Interviewer: The target is the YcfA-like protein from Sulfobacillus.

Target sequence: MTAREVLRKLKKLGFVIDHVSGSHYILIGPQHQRTVVPFHGSRDLRQGTLLAIIKQAQVSEEVFRQL

Starting nanobody sequence: QVQLQESGGGLVQAGGSLRLSCAASGGTISSYNMAWFRQAPGKAREFAAGISGRSGSTDYEDSVKGRFTISRDNAKNTMYLQMNSLKPEDTAVYYCAAEYALDDDITSEEEDYDYWGKGTQVTVSS

The two are predicted to dock like this:
Amino acid sequence: MTAREVLRKLKKLGFVIDHVSGSHYILIGPQHQRTVVPFHGSRDLRQGTLLAIIKQAQVSEEVFRQL
Amino acid sequence: QVQLQESGGGLVQAGGSLRLSCAASGGTISSYNMAWFRQAPGKAREFAAGISGRSGSTDYEDSVKGRFTISRDNAKNTMYLQMNSLKPEDTAVYYCAAEYALDDDITSEEEDYDYWGKGTQVTVSS
Repeated sequence: MTAREVLRKLKKLGFVIDHVSGSHYILIGPQHQRTVVPFHGSRDLRQGTLLAIIKQAQVSEEVFRQL
Repeated sequence: QVQLQESGGGLVQAGGSLRLSCAASGGTISSYNMAWFRQAPGKAREFAAGISGRSGSTDYEDSVKGRFTISRDNAKNTMYLQMNSLKPEDTAVYYCAAEYALDDDITSEEEDYDYWGKGTQVTVSS
């Protein structure tokens, strides 16, 4: 799953970009939950990074992947 | 956050020309990949042209290649769309859009763009 795909899914969950720091998107969700998406070209995110993003978004991995 | 304002739309005869402007405030346009999308009556909003923030590389939908030119003036913080040889099928609301330029790729997917203008109407009469 690429950073663009993750950003699309987070936006469907109601996340907005708060700011960009270096190569990282900082996003805030509708319940004020915060997650960070690294953007290093079109490569897939590392699995551990992806799972951390999903956990910080306070959704299940199953729900997130179906978005 | 960057705010975008389109201008330059209007009524023009087929074969005519029009230049659209997208003035940006609250952000520097070279920090964004930017694009023009258009929405014809009863149709989905579609990519027309894009310009990357870093290199200034451009991309065009096939139906506008050779007739439309996207450009920018960083000193004025403004993106442009020069539209020549206009056809009635170019009739649409034209939107400027932006995403942070974290890569140099121009995406044609509207869902990838986070900041949008309100649109400007272009009507091409036969």

All structures and outcomes here are computed predictions, with no experimental confirmation.

With each chain numbered sequentially, what does Asp103→Gln in the binder's CDR3 loop do?

Designer: It is predicted to be tolerated, with about no change, so the starting design remains the parent for further mutations. Asp103 forms a salt bridge with target Arg4 and rests against target Phe39. Glutamine gives up the bridge but keeps Phe39, touches target Gly41 and hydrogen-bonds to the backbone of target Ser42. Binder Asp105 takes over the Arg4 bridge, while binder Glu111 loses its bridge to target Arg8. The gains and losses may cancel.

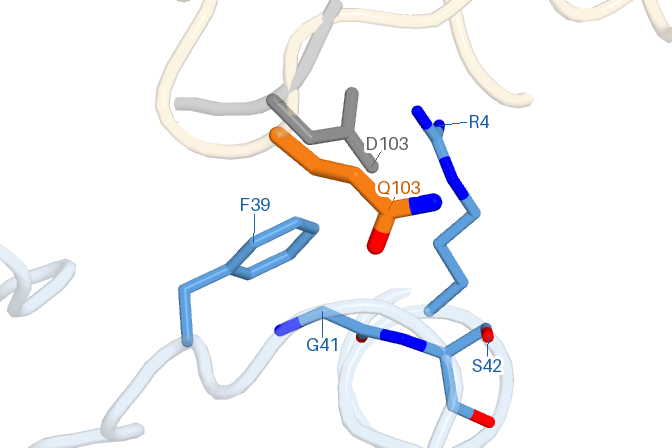
Asp103→Gln, with the old side chain gray, the new one orange, and target Arg4, Phe39, Gly41 and Ser42 blue. Dashes in these pictures mark polar contacts in a single prediction; the text goes by what most predictions agree on, which may be fewer bonds.

Interviewer: What about Glu99→Asp, near the start of the same loop?

Designer: The predicted effect is negative. Glu99 forms a salt bridge with Arg4, on a target helix. Aspartate keeps the charge but is one carbon shorter, so reach may matter. That is only an inference, because this design has no reliable modelled placement on the target.

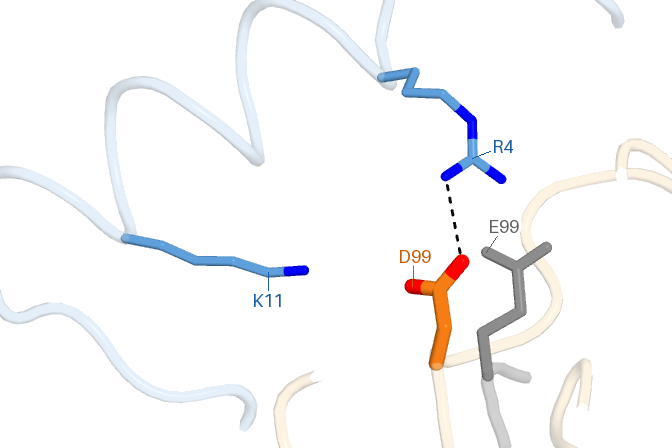
Glu99→Asp, with target Arg4 and Lys11.

Interviewer: How does Thr107→Asp, in the middle of CDR3, fare?

Designer: It underperforms in silico. Thr107 only grazes target Arg4. An acid near an arginine might look attractive, but the resulting complex is too uncertain to show what the aspartate does or why the design suffers.

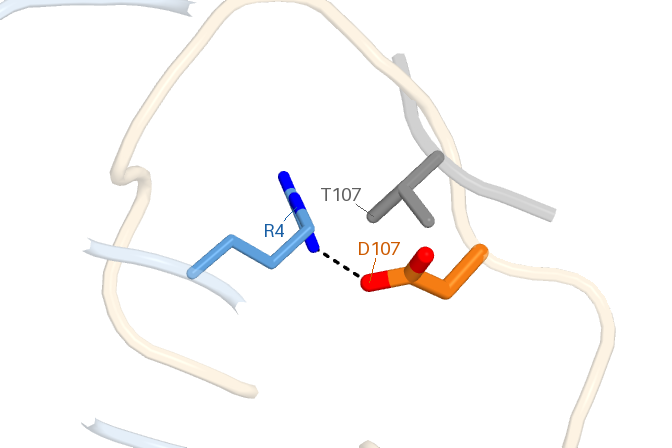
Thr107→Asp, with target Arg4.

Interviewer: And Asp112→Thr, further along the loop?

Designer: That mutation is predicted to be damaging. Asp112 forms salt bridges with target Arg4 and Arg8, which lie a helical turn apart. No dependable pose emerges with threonine, but a neutral side chain cannot make those bridges, which plausibly contributes to the loss.

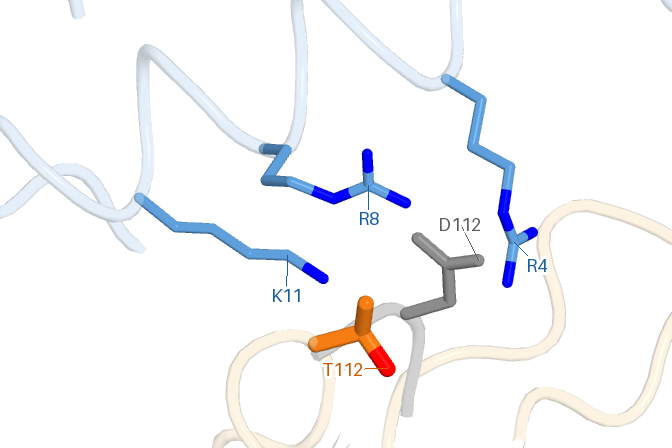
Asp112→Thr, with target Arg4, Arg8 and Lys11.

Interviewer: What happens with the charge reversal Glu99→Arg?

Designer: It is about level with the parent by the score, and is not carried forward. The salt bridge to target Arg4 gives way to positive charges sitting close together, but binder Asp105 gains a bridge to Arg4, perhaps compensating. Since arginine is tolerated and aspartate is not, length may count for more than charge at position 99.

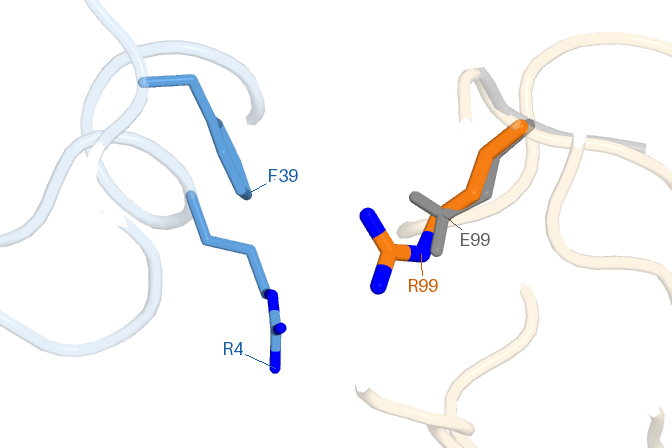
Glu99→Arg, with target Arg4 and Phe39.

Interviewer: What does Asp112→Glu give?

Designer: A design that is inferior by the score. Its binding arrangement is uncertain, so the fate of the bridges to target Arg4 and Arg8 is unknown. Glutamate retains the charge on a longer side chain, which suggests that position 112 needs its carboxylate at a particular distance from the backbone.

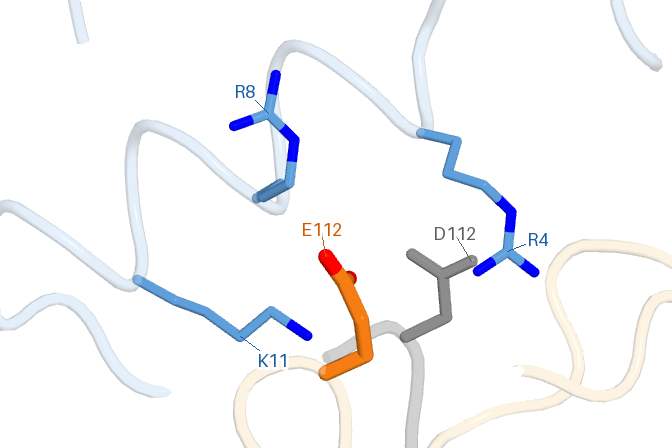
Asp112→Glu, with target Arg4, Arg8 and Lys11.

Interviewer: How about Glu109→Ile, also in CDR3?

Designer: It outperforms the parent in silico and becomes the new parent. Glu109 hardly reaches target Arg8, whereas isoleucine packs against it. Arginine has a hydrocarbon stretch below its charged tip, and covering that may be worth more than the salt bridge to Arg8 that binder Glu111 loses here.

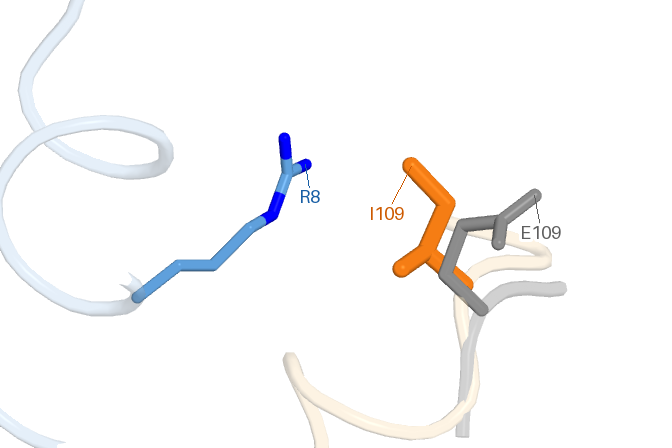
Glu109→Ile, with target Arg8.

Interviewer: With Ile109 in place, what does Tyr100→Arg do?

Designer: It is predicted to destabilize the complex. Tyr100, early in CDR3, lies against Val20 and Tyr25 on the target's strands. Arginine keeps the Val20 contact but loses Tyr25. A flexible, charged side chain is probably a poor substitute for a flat ring on this largely nonpolar patch.

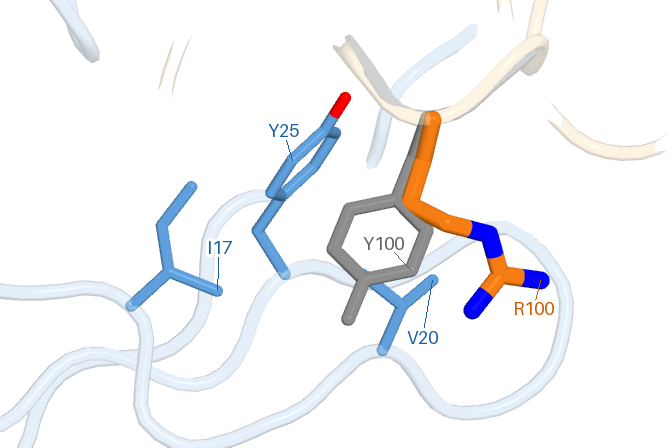
Tyr100→Arg, with target Ile17, Val20 and Tyr25.

Interviewer: And Thr107→Ser?

Designer: The predicted effect is negative. In the current parent, Thr107 packs against target Arg4, while serine, lacking the methyl group, only brushes it. Binder Leu102 also loses contact with target Val20, and binder Ile109 with target Arg8. Threonine's branched side chain may therefore help hold the wider loop in position.

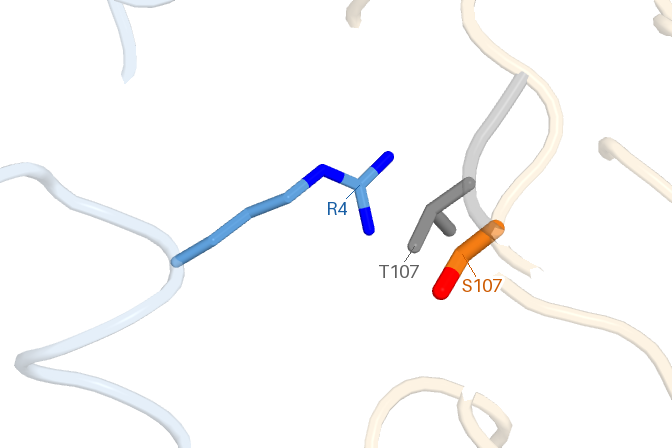
Thr107→Ser, with target Arg4.

Interviewer: What comes of Tyr100→Leu?

Designer: That design is far inferior by the score. Leucine still touches target Val20 but not target Tyr25, and binder Leu102 loses its own contact with Val20. Hydrophobicity alone seems insufficient: the tyrosine ring may both span the patch and help seat the nearby leucine.

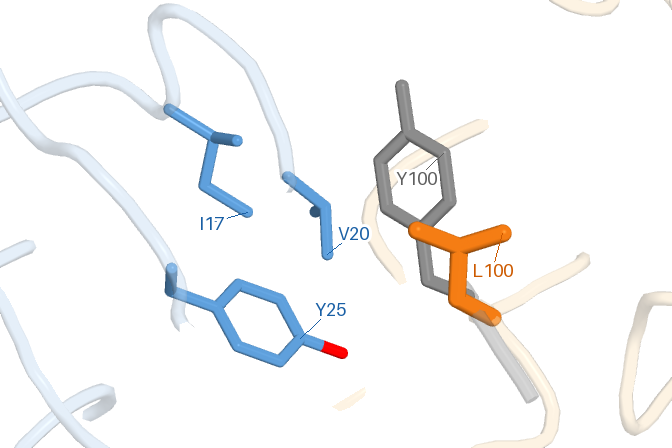
Tyr100→Leu, with target Ile17, Val20 and Tyr25.

Interviewer: How does Ile109→Ser compare with the parent?

Designer: It underperforms in silico. The small, polar serine makes little contact with target Arg8, where isoleucine sits snugly. Binder Glu111 now packs against that arginine, but apparently cannot make up the difference. This fits a preference for nonpolar bulk at position 109.

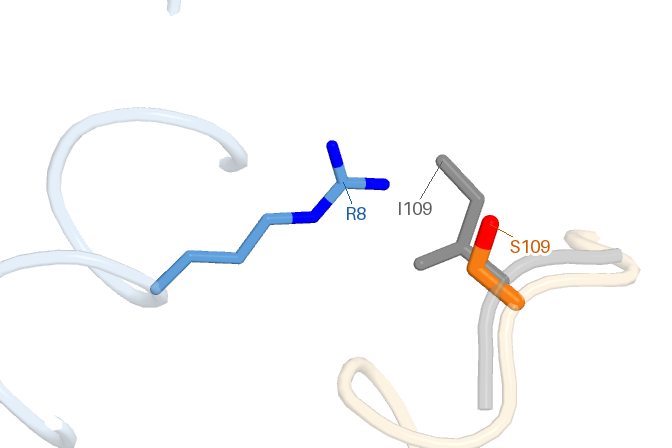
Ile109→Ser, with target Arg8.

Interviewer: And Ile109→Asp?

Designer: It is predicted to be strongly damaging. Aspartate replaces the packing against target Arg8 with a salt bridge, so a new charge pair is no guarantee of improvement. Possibly the bridge does not repay the lost packing and the cost of stripping water from the carboxylate, especially in an already acidic loop.

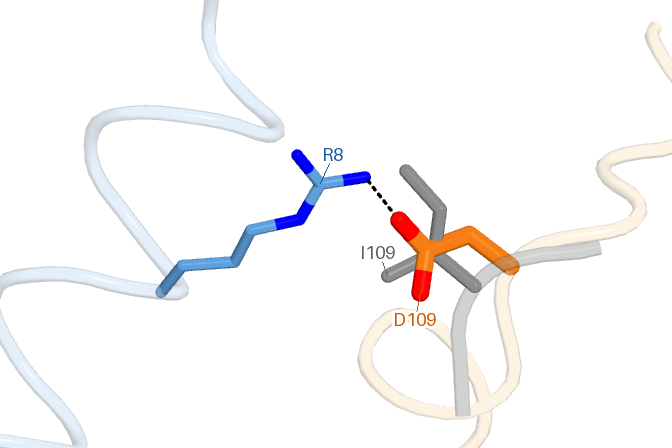
Ile109→Asp, with target Arg8.

Interviewer: What is the result of Asp112→Tyr?

Designer: It is predicted to destabilize the complex severely. A bulky, neutral ring replaces the acid that bridges target Arg4 and Arg8, and the binder cannot be placed with confidence. Together with threonine and glutamate, this suggests that both the charge and the compact size of aspartate matter.

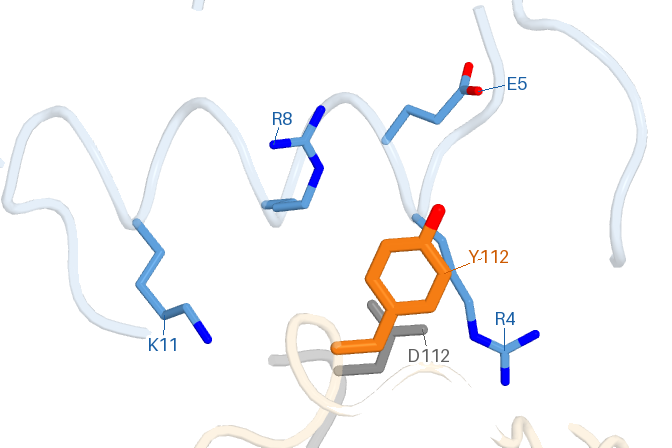
Asp112→Tyr, with target Arg4, Glu5, Arg8 and Lys11.

Interviewer: How does Tyr100→Trp do?

Designer: It is inferior to the parent by the score. Tryptophan rests on target Val20 and Tyr25, just as tyrosine does, so the contacts do not explain the drop. The larger ring may simply fit less comfortably.

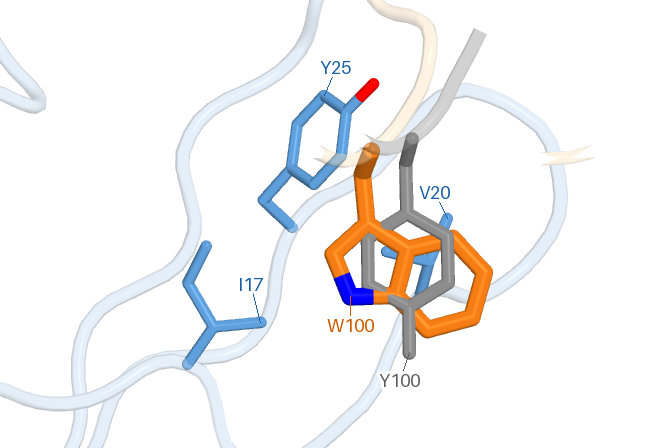
Tyr100→Trp, with target Ile17, Val20 and Tyr25.

Interviewer: And Tyr100→Lys?

Designer: Its predicted effect is negative, and Tyr100 stays. Like arginine, lysine holds on to target Val20 and loses target Tyr25. With charged, aliphatic and larger aromatic replacements all falling short, the patch seems to suit the particular size and shape of tyrosine.

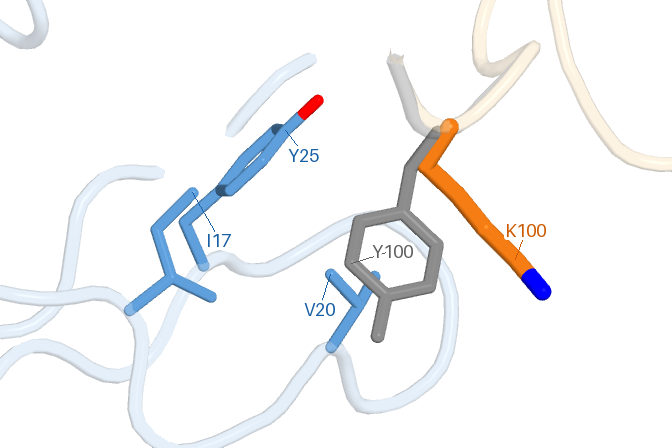
Tyr100→Lys, with target Ile17, Val20 and Tyr25.

Interviewer: What does Asp103→Ser do?

Designer: It is predicted to be advantageous, and joins Ile109 in the parent. Serine keeps the contact with target Phe39, giving up aspartate's contact with target Gly41 and its bridge to target Arg4. Binder Asp105 bridges Arg4 instead. That handover also occurs with glutamine, on the earlier parent and without benefit, so it is unlikely to be the whole explanation. A small, neutral residue may suit this part of the loop better.

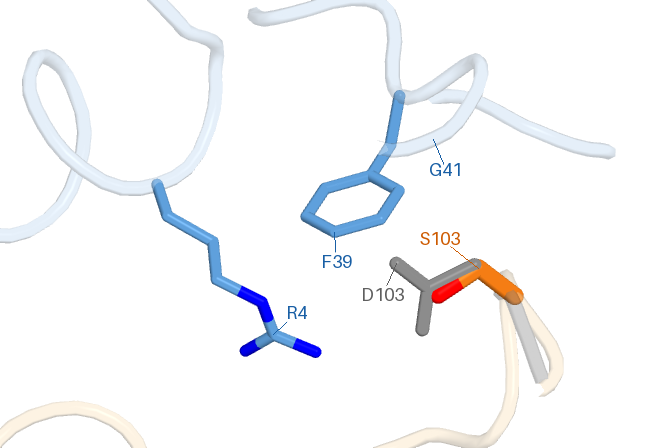
Asp103→Ser, with target Arg4, Phe39 and Gly41.

Interviewer: What about Asp114→Trp, near the end of CDR3?

Designer: This design is far superior by the score and becomes the parent. Asp114 forms a salt bridge with target Lys11 and touches target Ile17. Tryptophan gives up the bridge but packs against Leu7 and Lys11 on the target's helix and Val16, Ile17 and Leu27 on its strands. Its broad ring probably buries a nonpolar surface that aspartate leaves mostly uncovered.

Other binder residues gain too: framework Gln1 hydrogen-bonds to the backbone of target Ile17, Tyr100 packs against that same residue, and Glu111 meets target Arg8.

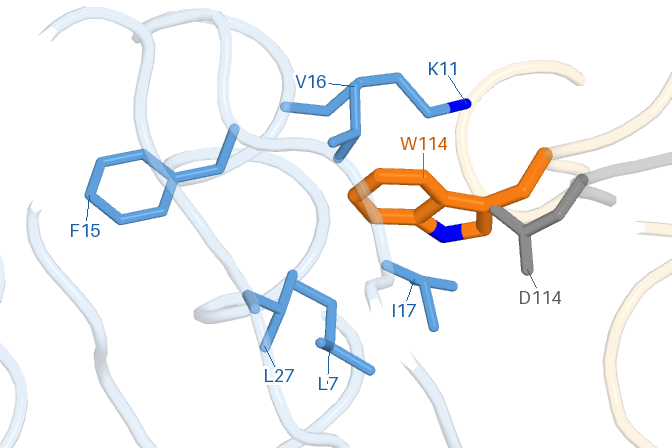
Asp114→Trp, with target Leu7, Lys11, Phe15, Val16, Ile17 and Leu27.

Interviewer: And Trp114→Val?

Designer: It underperforms by a wide margin in silico, so Trp114 stays. Of the target surface that tryptophan covers, valine only skims Ile17. The binder also loses the Gln1 hydrogen bond, the Glu111 packing and a backbone hydrogen bond from its Tyr113 to target Lys11. A new backbone hydrogen bond between binder Asp105 and target Arg4 does not compensate. The site appears to need size as well as hydrophobicity.

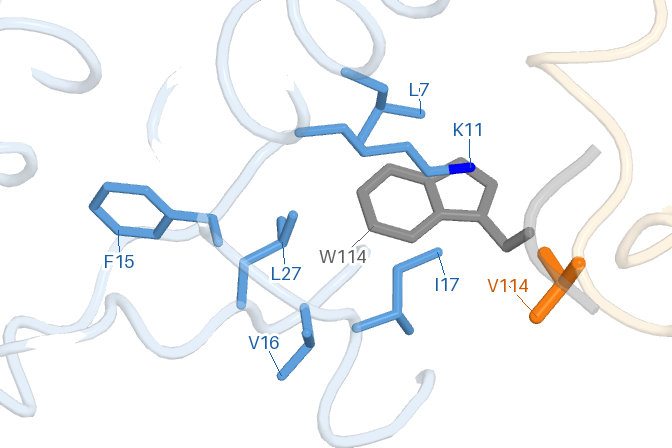
Trp114→Val, with target Leu7, Lys11, Phe15, Val16, Ile17 and Leu27.

Interviewer: Which design is best overall?

Designer: The one carrying Glu109→Ile, Asp103→Ser and Asp114→Trp. It is far superior to the starting design by the score, and its interface is predicted with confidence.

Final sequence: QVQLQESGGGLVQAGGSLRLSCAASGGTISSYNMAWFRQAPGKAREFAAGISGRSGSTDYEDSVKGRFTISRDNAKNTMYLQMNSLKPEDTAVYYCAAEYALSDDITSIEEDYWYWGKGTQVTVSS

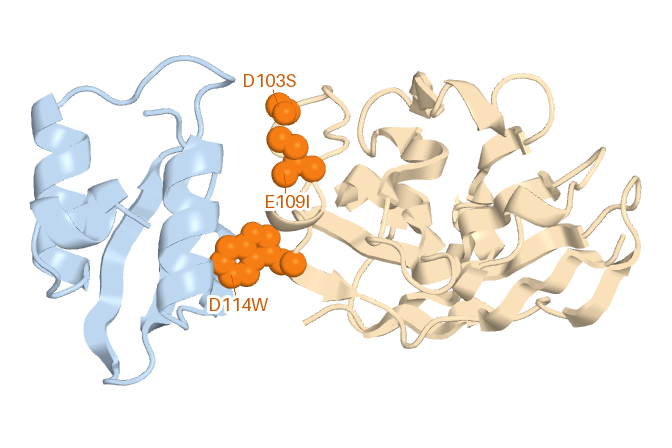
The whole final complex, with the target pale blue, the binder pale orange and the side chains that differ from the start as orange spheres.

Interviewer: What does this target want from a binder?

Designer: The predictions favor a CDR3 that combines nonpolar packing with precisely placed acids. Binder position 114 does best with a large aromatic, tryptophan, lying between the target's helix and strands. Position 100 prefers tyrosine over target Ile17, Val20 and Tyr25, with binder Leu102 extending the packing to target Phe39 and a small, neutral serine at 103.

Along the target's helix, they favor keeping binder Asp112 paired with target Arg4 and Arg8. Binder Glu99 and Asp105 also bridge Arg4, although position 99 tolerates arginine. Those target arginines serve as packing surfaces too, suiting the branched side chains of binder Thr107 and Ile109.

The predictions argue against replacing Asp112 or Tyr100, shortening the side chains at 99, 107 or 114, and putting aspartate at 107 or 109 merely because a positive charge lies nearby.